Researcher: How does a small helical binder grip a site where exposed nonpolar loop residues lie among charged groups and strands? The target is a 2'-5' RNA ligase family protein from Rothia.

Target sequence: MASSPTIDPDRRYLSIVAEVPAMVSARLVSWRASQGLVGPVAESCHITILISEDTGGDPLRSIEQAVTGIGPVQVGLGPAATFEPVTPVTYLPVVAGADRLTLIHVACQKAVGESVSPFPYEPHLTLANHAPAPSLAASLRDFATLPPALAHFTMNRLTVYRFSAGSWQQLGTIRL

Starting 79-residue minibinder: GPITREELAEMVREAVRTSSGLRDFMRKAAAILEEYKERNPDVSDEEALELLQEVLDEAASEAVFGEPMIKGFTTLKPQ

Co-folded model of the target and the binder:
């Protein structure tokens, strides 16, 4: 269970995520594998922009129109942090570019509906999700500092997913 | 005296209302957990955390949808 709100499998949802570069994804996936964290969950790397209820319509078109002109985001990631003891999750906070990601978040909300989360938007990149305590500790050590290529990158793509009948389906990708 | 389940739920709802964001909320939730353990010394750490997580799930569902959400549901990209 990530920091995001709980999903009801009997409802339909949209998820919009910011894609991270292949180098960032490869580093995280490799690290997760070194901790025995493998499989589709461990291979996914993204920064959530919005999860909202799916009320129909043409969400890809609506989102594309709403984010027109915002452009690519220069993202800076901070050192690893934890949601322990409340949930066994570690993450990299976004420390530069968060305002721009928030503009995208707000635009997406106007396009497709409000976030299912009760909290103000705080972008982050999950490192370890529901991982054993030794792996959570390792993530905090191993990502206490970040090499520059991992810590700073350009984010220029959103991917939109629809959840229904127990699974997520990719609807498409939007270039910023 | 001990903190009851109803009192814990109210503490969590107040934390949801007053938090400036997710990180702030998680700090408050951790503090609530510690207070609960102090005032309920016969409850194990694992039981206290499990109860807090149940209460968190209920409070988040009430705040967003007004209905309980199913716990444990994946948020990962489809295959």
């Amino acid at each position: 269970m990530a920091s995001s709100p709980t999903i009801d499998p009997d409802r339909r949802y949209l998820s919009i995520v910011a894609e991270v570069p292949a180098m960032v994804s490869a580093r995280l996936v490799s690290w997760r594998a070194s901790q025995g964290l493998v499989g589709p969950v461990a291979e996914s790397c993204h920064i959530t922009i919005l999860i909202s209820e799916d009320t129909g319509g043409d969400p890809l078109r609506s989102i594309e129109q709403a984010v027109t002109g915002i452009g690519p985001v220069q993202v800076g990631l901070g050192p690893a942090a934890t949601f322990e003891p409340v949930t066994p999750v570690t993450y990299l906070p976004v420390v530069a570019g968060a305002d721009r990601l928030t503009l995208i978040h707000v635009a997406c909300q106007k396009a497709v509906g409000e976030s299912v989360s009760p909290f103000p938007y705080e972008p982050h990149l999950t490192l370890a999700n529901h991982a054993p305590a030794p792996s959570l500790a390792a993530s905090l050590r191993d990502f206490a500092t970040l090499p520059p290529a991992l810590a700073h990158f350009t984010m220029n793509r959103l991917t939109v997913y629809r959840f229904s009948a127990g699974s997520w389906q990719q609807l498409g990708t939007i270039r910023l | 005296g001990p903190i009851t389940r109803e009192e814990l739920a109210e503490m969590v709802r107040e934390a949801v209302r007053t938090s400036s964001g997710l990180r702030d909320f998680m700090r408050k939730a951790a503090a609530i957990l510690e207070e609960y353990k102090e005032r309920n010394p016969d409850v194990s750490d694992e039981e206290a955390l499990e109860l807090l997580q149940e209460v968190l799930d209920e409070a988040a569902s009430e705040a967003v949808f007004g209905e309980p959400m199913i716990k444990g549901f994946t948020t990962l990209k489809p295959q």

Modeller: It has to cover the greasy surfaces without leaving buried polar groups unpartnered. Every structure and binding verdict here is computed, with no experimental data behind it. Each step mutates the binder's parent sequence, the best design so far, and is compared with it.

Researcher: Do Phe25 to Met, Ala30 to Tyr and Thr75 to Ala make the association less stable?

Modeller: Yes, it is predicted to be far less stable. In the parent, Phe25 rests on target Phe119 and Ala30 on target Pro85, while Thr75 has no lasting partner. The variant cannot be placed reliably, so its contacts are unknown.

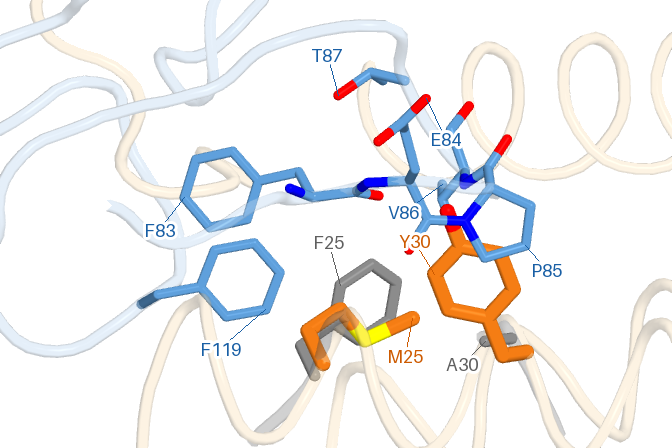
Ala30 to Tyr and Phe25 to Met are overlaid on the parent pose near target Pro85 and Phe119, with old side chains gray, new ones orange and target residues blue. Dashes in these pictures mark polar contacts in a single prediction; the description keeps to bonds found in a majority of the models.

Researcher: How is binding affected by Thr75 to Asp and Pro78 to Val?

Modeller: Hardly at all in the prediction, so the parent stays. The pose shifts: Asp75 meets target Val41 and binder Phe65 gains target Phe119. But Pro78 lay against target Tyr161 and Trp168, whereas Val78 only grazes target Tyr161 and Gln170. Gains and losses may cancel.

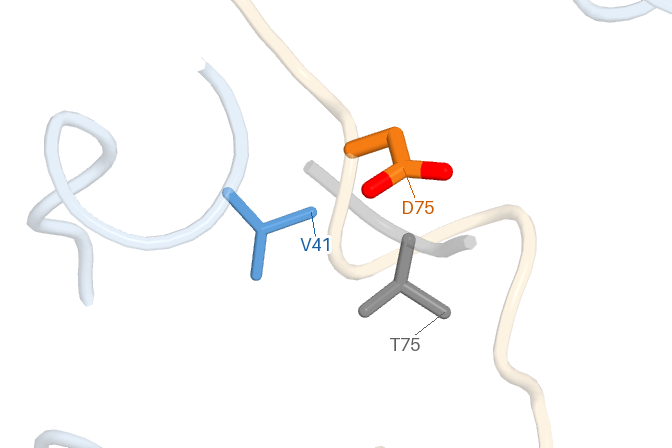
Thr75 to Asp appears beside target Val41, with the parent overlaid on the new pose.

Researcher: Claim: Phe25 to Ile with Ala29 to Ile makes a better binder. Agree or disagree?

Modeller: Disagree; predicted binding is far worse, with no dependable pose. Branched isoleucine may be a poor substitute for the flat ring against target Phe119, or may crowd position 29, a helical turn away.

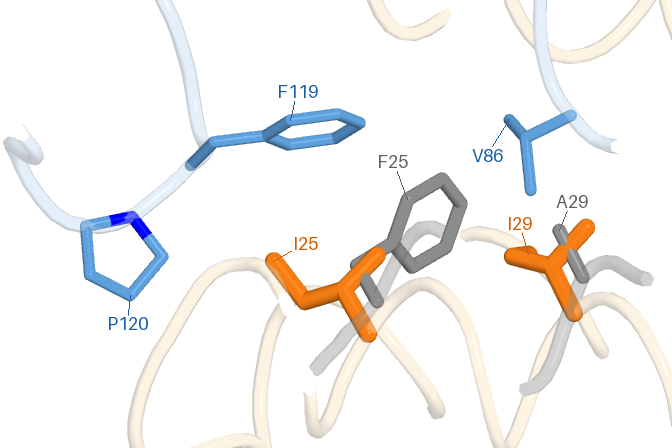
Phe25 to Ile and Ala29 to Ile are shown with target Val86 and Phe119.

Researcher: How would Gly21 to Tyr and Arg23 to Leu change engagement?

Modeller: They greatly weaken modelled engagement, leaving the pose uncertain. Loop residue Gly21 skims target Phe119, Pro120 and Glu122, where a ring may not fit. Arg23 hydrogen-bonds to target Tyr91, which leucine's side chain cannot do.

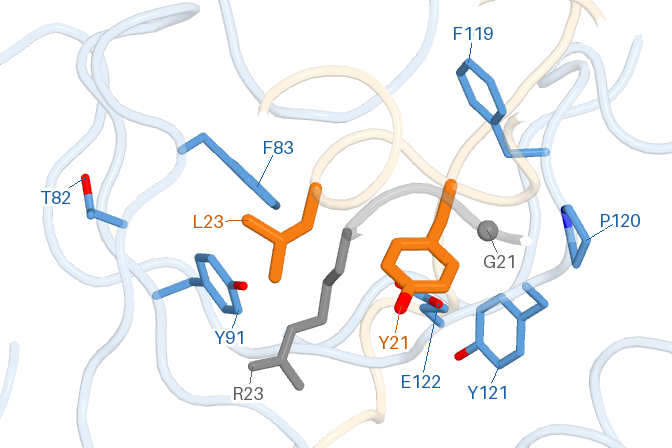
Gly21 to Tyr and Arg23 to Leu are overlaid on the parent pose near target Tyr91 and Glu122.

Researcher: Do Leu22 to Trp, Ala29 to Phe and Pro78 to Thr destabilize the complex?

Modeller: Yes, severely in the prediction, and no trustworthy arrangement emerges. Leu22, in helix 2, nestles against target Phe83 and Phe119. Tryptophan may be too large there, though the other mutations could contribute.

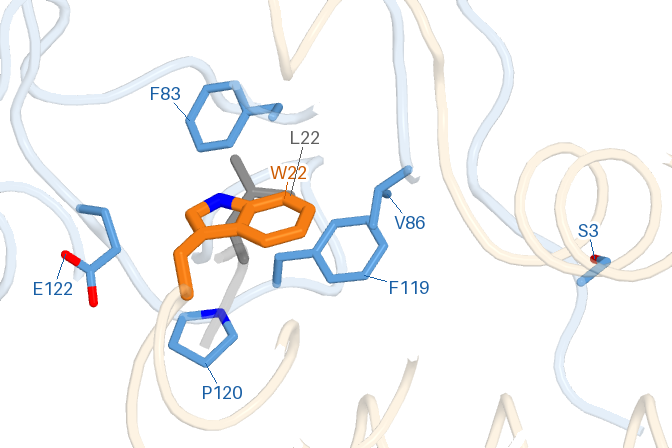
Leu22 to Trp is shown with target Phe83, Phe119 and Glu122.

Researcher: How do Leu49 to Met, Glu67 to Ile and Leu76 to Met affect binding?

Modeller: Negatively, by prediction. In the parent, Leu49 brushes target Pro85 and Val86, Glu67 has no regular partner, and Leu76 makes a backbone hydrogen bond to target Trp168. With the variant's pose unresolved, contacts don't explain the loss.

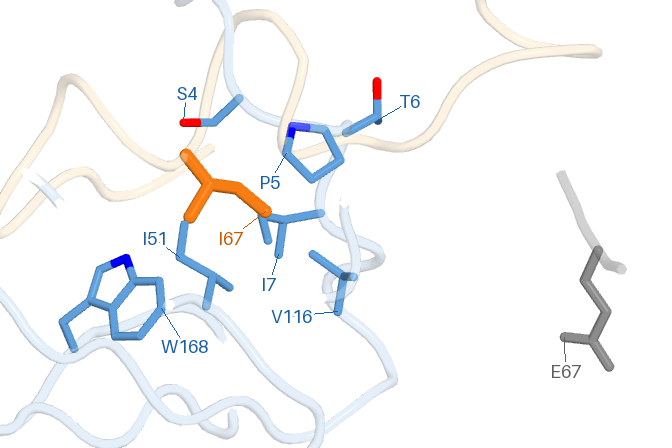
Glu67 to Ile is overlaid on the parent pose near target Ile7, Ile51 and Val116.

Researcher: Claim: Val16 to Leu, Leu22 to Tyr and Asp57 to Asn improve the binder. Agree?

Modeller: Disagree; it is expected to bind far worse, and its placement is unclear. Val16, in helix 1, touches target Pro118 and Phe119, while Asp57 has no persistent contact. A bulky ring at binder position 22 is again a suspect.

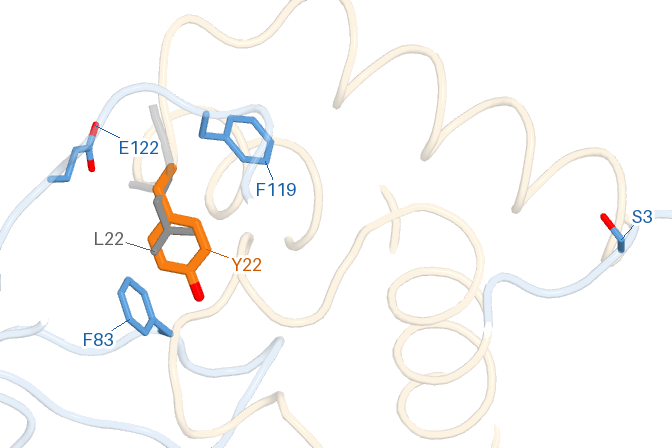
Leu22 to Tyr is shown with target Phe83, Phe119 and Glu122.

Researcher: How would Arg23 to Leu, Ile70 to Met and Lys71 to Arg change engagement?

Modeller: They weaken predicted engagement, without a reliable pose. In the parent's loop, Ile70 grazes target Ile7 and Lys71 leans on target Met1. Removing arginine's bond to target Tyr91 is one plausible cost.

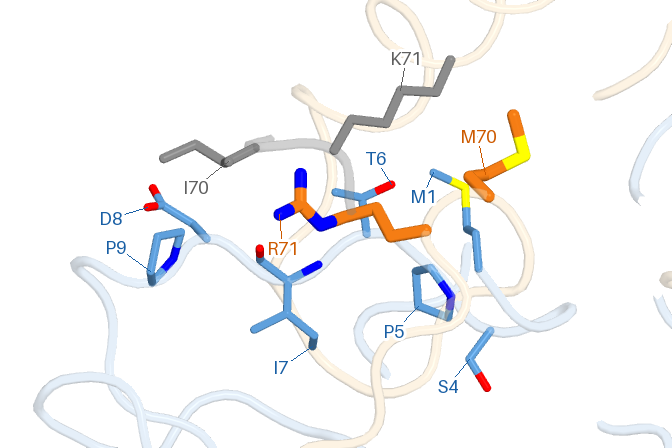
Ile70 to Met and Lys71 to Arg are overlaid on the parent pose near target Met1 and Ile7.

Researcher: Do Arg23 to Met, Ala29 to Leu and Ala30 to Ser make the association less stable?

Modeller: Yes, computed stability falls steeply, and the geometry is uncertain. Methionine keeps much of arginine's length but none of its side-chain hydrogen-bond donors. Bulk at 29, or a polar serine facing target Pro85, may also hurt.

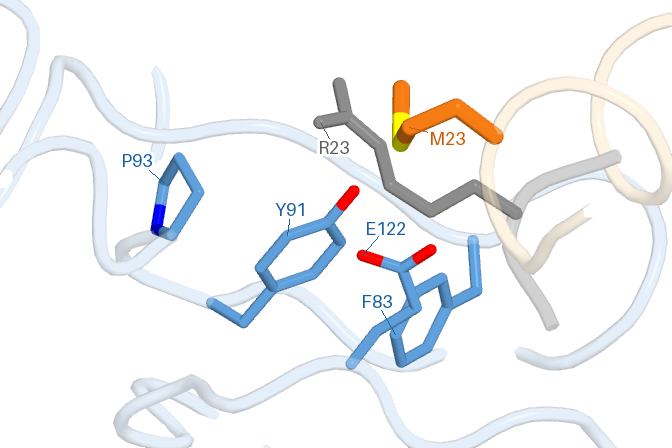
Arg23 to Met is shown with target Tyr91 and Glu122.

Researcher: How is binding affected by Leu56 to Ile, Thr75 to Asp and Gln79 to Leu?

Modeller: Very positively in the prediction, and this becomes the parent sequence. The pose shifts, and position 75, previously unpartnered, hydrogen-bonds to target His130, a suitable donor for a carboxylate. Position 79 trades a faint touch on target Trp168 for a backbone hydrogen bond to target Thr48, while 56 still only skims target Val86. Binder Ile70 gains target Val116, and binder Phe73 gains target Ser117 and Pro118. Asp75 brought no net gain alongside Val78, so it cannot simply take the credit.

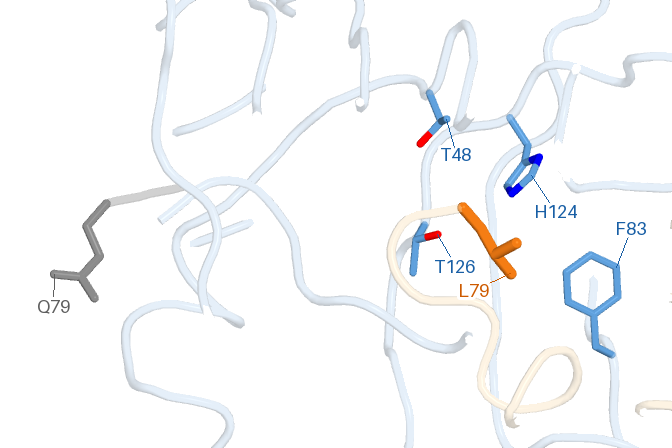
Gln79 to Leu appears near target Thr48 and His124, with the parent overlaid on the new pose.

Researcher: Claim: Ser19 to Arg, Phe25 to His and Lys71 to Leu improve on that parent. Agree?

Modeller: Disagree; modelled binding is far worse, with no credible pose. Ser19 and Lys71 touch the target only lightly, so I suspect the smaller, more polar histidine facing target Phe119.

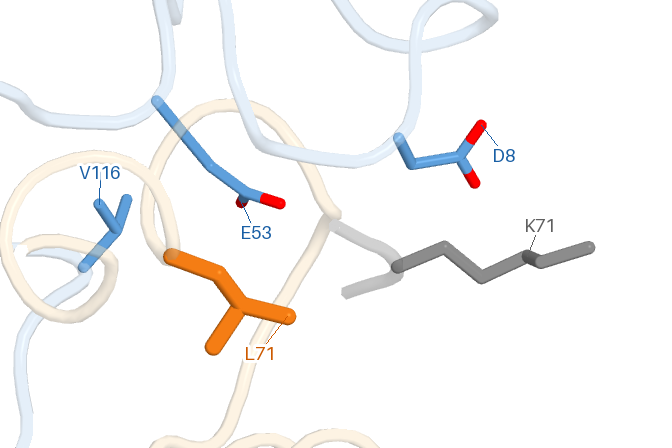
Lys71 to Leu is overlaid on the parent pose near target Asp8, Glu53 and Val116.

Researcher: How would Lys77 to Leu and Pro78 to Val change engagement?

Modeller: They strengthen predicted engagement, and both are carried forward. Position 77 moves from target Asn129 to Ser117. Position 78 leaves target Trp168 for Phe83 and makes a backbone hydrogen bond to target His124. Replacing proline frees the backbone and supplies an amide hydrogen, which may help this parent's tail settle. Binder Glu67 also gains a salt bridge with target Arg11, though the recently gained contacts of binder Ile70 and Phe73 go.

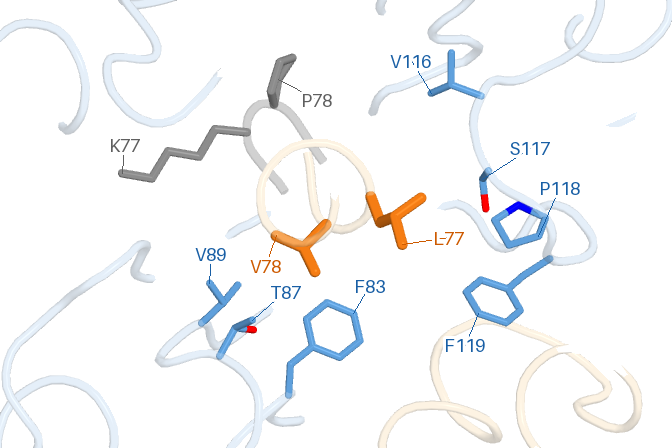
Lys77 to Leu and Pro78 to Val appear near target Phe83 and Ser117, with the parent overlaid on the new pose.

Researcher: Do Leu22 to Phe and Met26 to Ile destabilize the complex?

Modeller: Yes, its predicted stability drops. Both keep their partners: target Phe83, Phe119 and Glu122 for position 22, target Phe83 and Val86 for 26. Nearby contacts rearrange, with binder Arg23 no longer lying against target Tyr91, suggesting that shape matters as well as hydrophobicity.

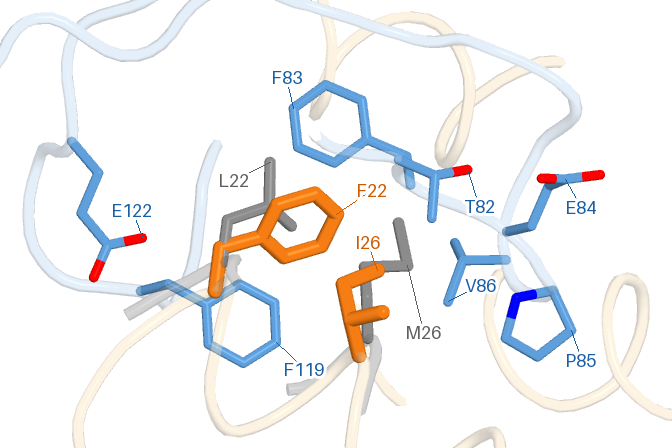
Leu22 to Phe and Met26 to Ile are shown with target Phe83, Val86 and Phe119.

Researcher: How do Leu52 to Asn, Ala63 to Phe and Leu76 to Phe affect binding?

Modeller: Very negatively, as modelled. Phe76 keeps leucine's partners, target Ile7, Tyr13, Ile51 and Val116, and Phe63 meets target Pro118 more fully. Position 52 loses its light touch on target Val86, and binder Val64 loses target Ser117. That hardly explains the drop; polar Asn52 might unsettle helix 3.

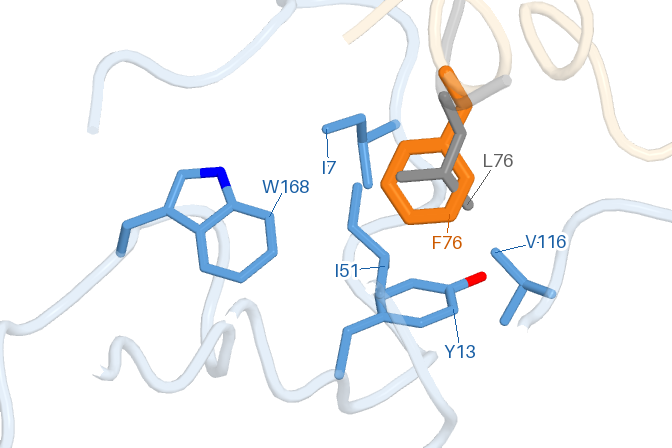
Leu76 to Phe is shown with target Tyr13, Ile51 and Val116.

Researcher: Claim: Gly21 to Ile, Gln53 to Ala and Phe65 to Gln give a better binder. Agree?

Modeller: Disagree; predicted binding is far worse. Ala53 cannot make glutamine's hydrogen bond to the backbone of target Val86. Gln65 bonds to target Arg11 but gives up nonpolar contact with target Val116. Ile21 presses on target Glu122, and binder Leu22 loses its backbone bond there, possibly through crowding.

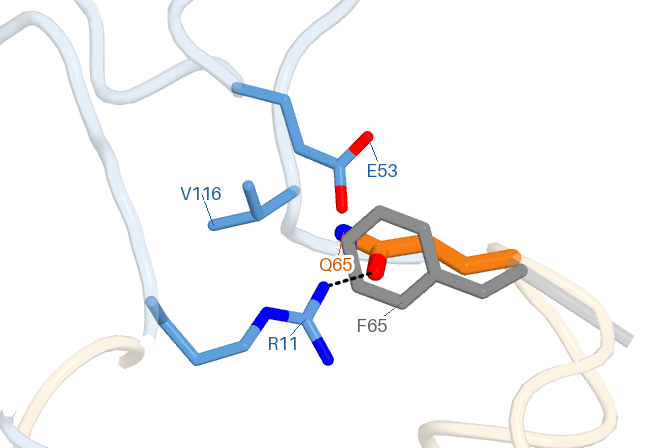
Phe65 to Gln is shown with target Arg11, Glu53 and Val116.

Researcher: How would Val16 to Ile, Ile70 to Ala and Thr74 to Leu change engagement?

Modeller: They strengthen computed engagement, and all join the parent sequence. Ile16 keeps target Pro118 and Phe119, perhaps covering them better with its extra carbon. Leu74 grazes target Val86 as well as Thr87, and binder Ala29 gains target Val86. Ala70 releases target Arg11, which meets binder Met69 and loses its salt bridge to binder Glu67. No single mutation's effect is isolated.

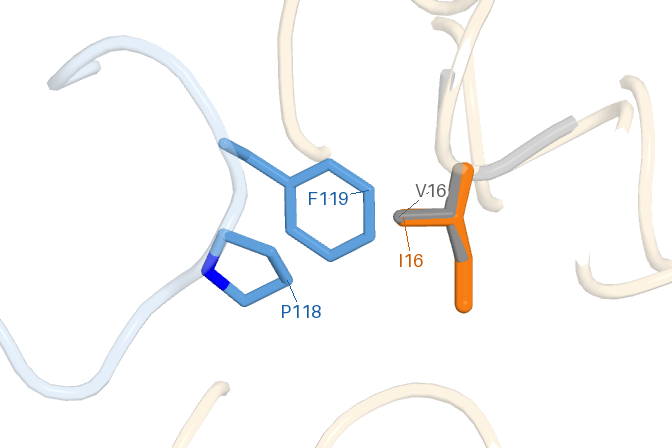
Val16 to Ile is shown with target Pro118 and Phe119.

Researcher: Do Gly21 to Leu, Phe25 to Tyr and Leu76 to Ile make the association less stable?

Modeller: Yes, far less stable by prediction. Tyr25 still meets target Phe119, but Ile76 loses target Val116. Leu21 bears on target Pro120 and Glu122, while binder Ile16 loses target Pro118 and Phe119. Bulk at 21 may wedge the surfaces apart, despite a new salt bridge from binder Arg23 to target Glu122.

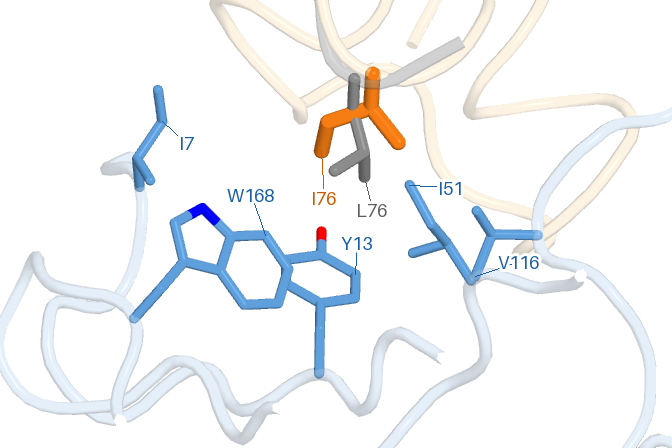
Leu76 to Ile is shown with target Tyr13, Ile51 and Val116.

Researcher: Which design ranks best overall?

Modeller: The one carrying Ile16, Ile56, Ala70, Leu74, Asp75, Leu77, Val78 and Leu79. It is predicted to bind far better than the start, with a confidently modelled interface.

Its sequence: GPITREELAEMVREAIRTSSGLRDFMRKAAAILEEYKERNPDVSDEEALELLQEVIDEAASEAVFGEPMAKGFLDLLVL

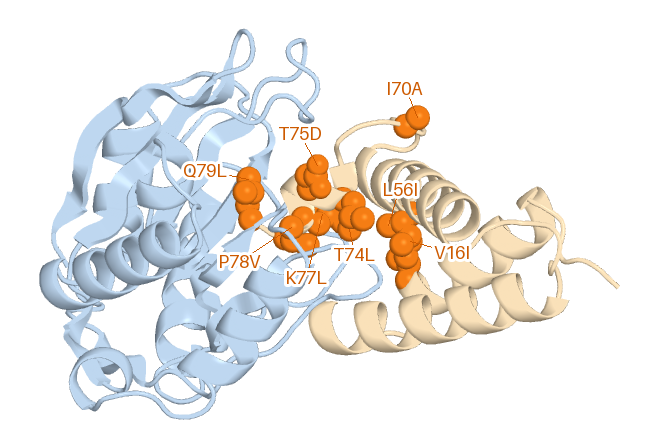
The whole final complex shows the target in pale blue, the binder in pale orange and side chains that differ from the start as orange spheres.

Researcher: What does this target want from a binder?

Modeller: The predictions favor closely fitted nonpolar side chains on its loops. Binder Ile16, Leu22 and Phe25 surround target Phe119; binder Met26, Ala29, Ala30 and Leu33 cover target Phe83, Pro85 and Val86; and binder Val64 and Phe65 meet target Val116. Polar side chains supply hydrogen bonds: Arg23 to target Tyr91, Gln53 to the target Val86 backbone, and Asp75 to target Thr6 and His130. They also favor an aliphatic tail, Leu76 to Leu79, reaching target Tyr13, Ile51 and Phe83, with backbone bonds to target strand residues Thr48 and His124.

They disfavor enlarging binder Gly21 or Ala29, aromatic rings at 22, nonpolar replacements for Arg23, and the substitutes tried for Phe25 and Leu76. Those mutations always came with others, so each warning is an inference from a recurring pattern.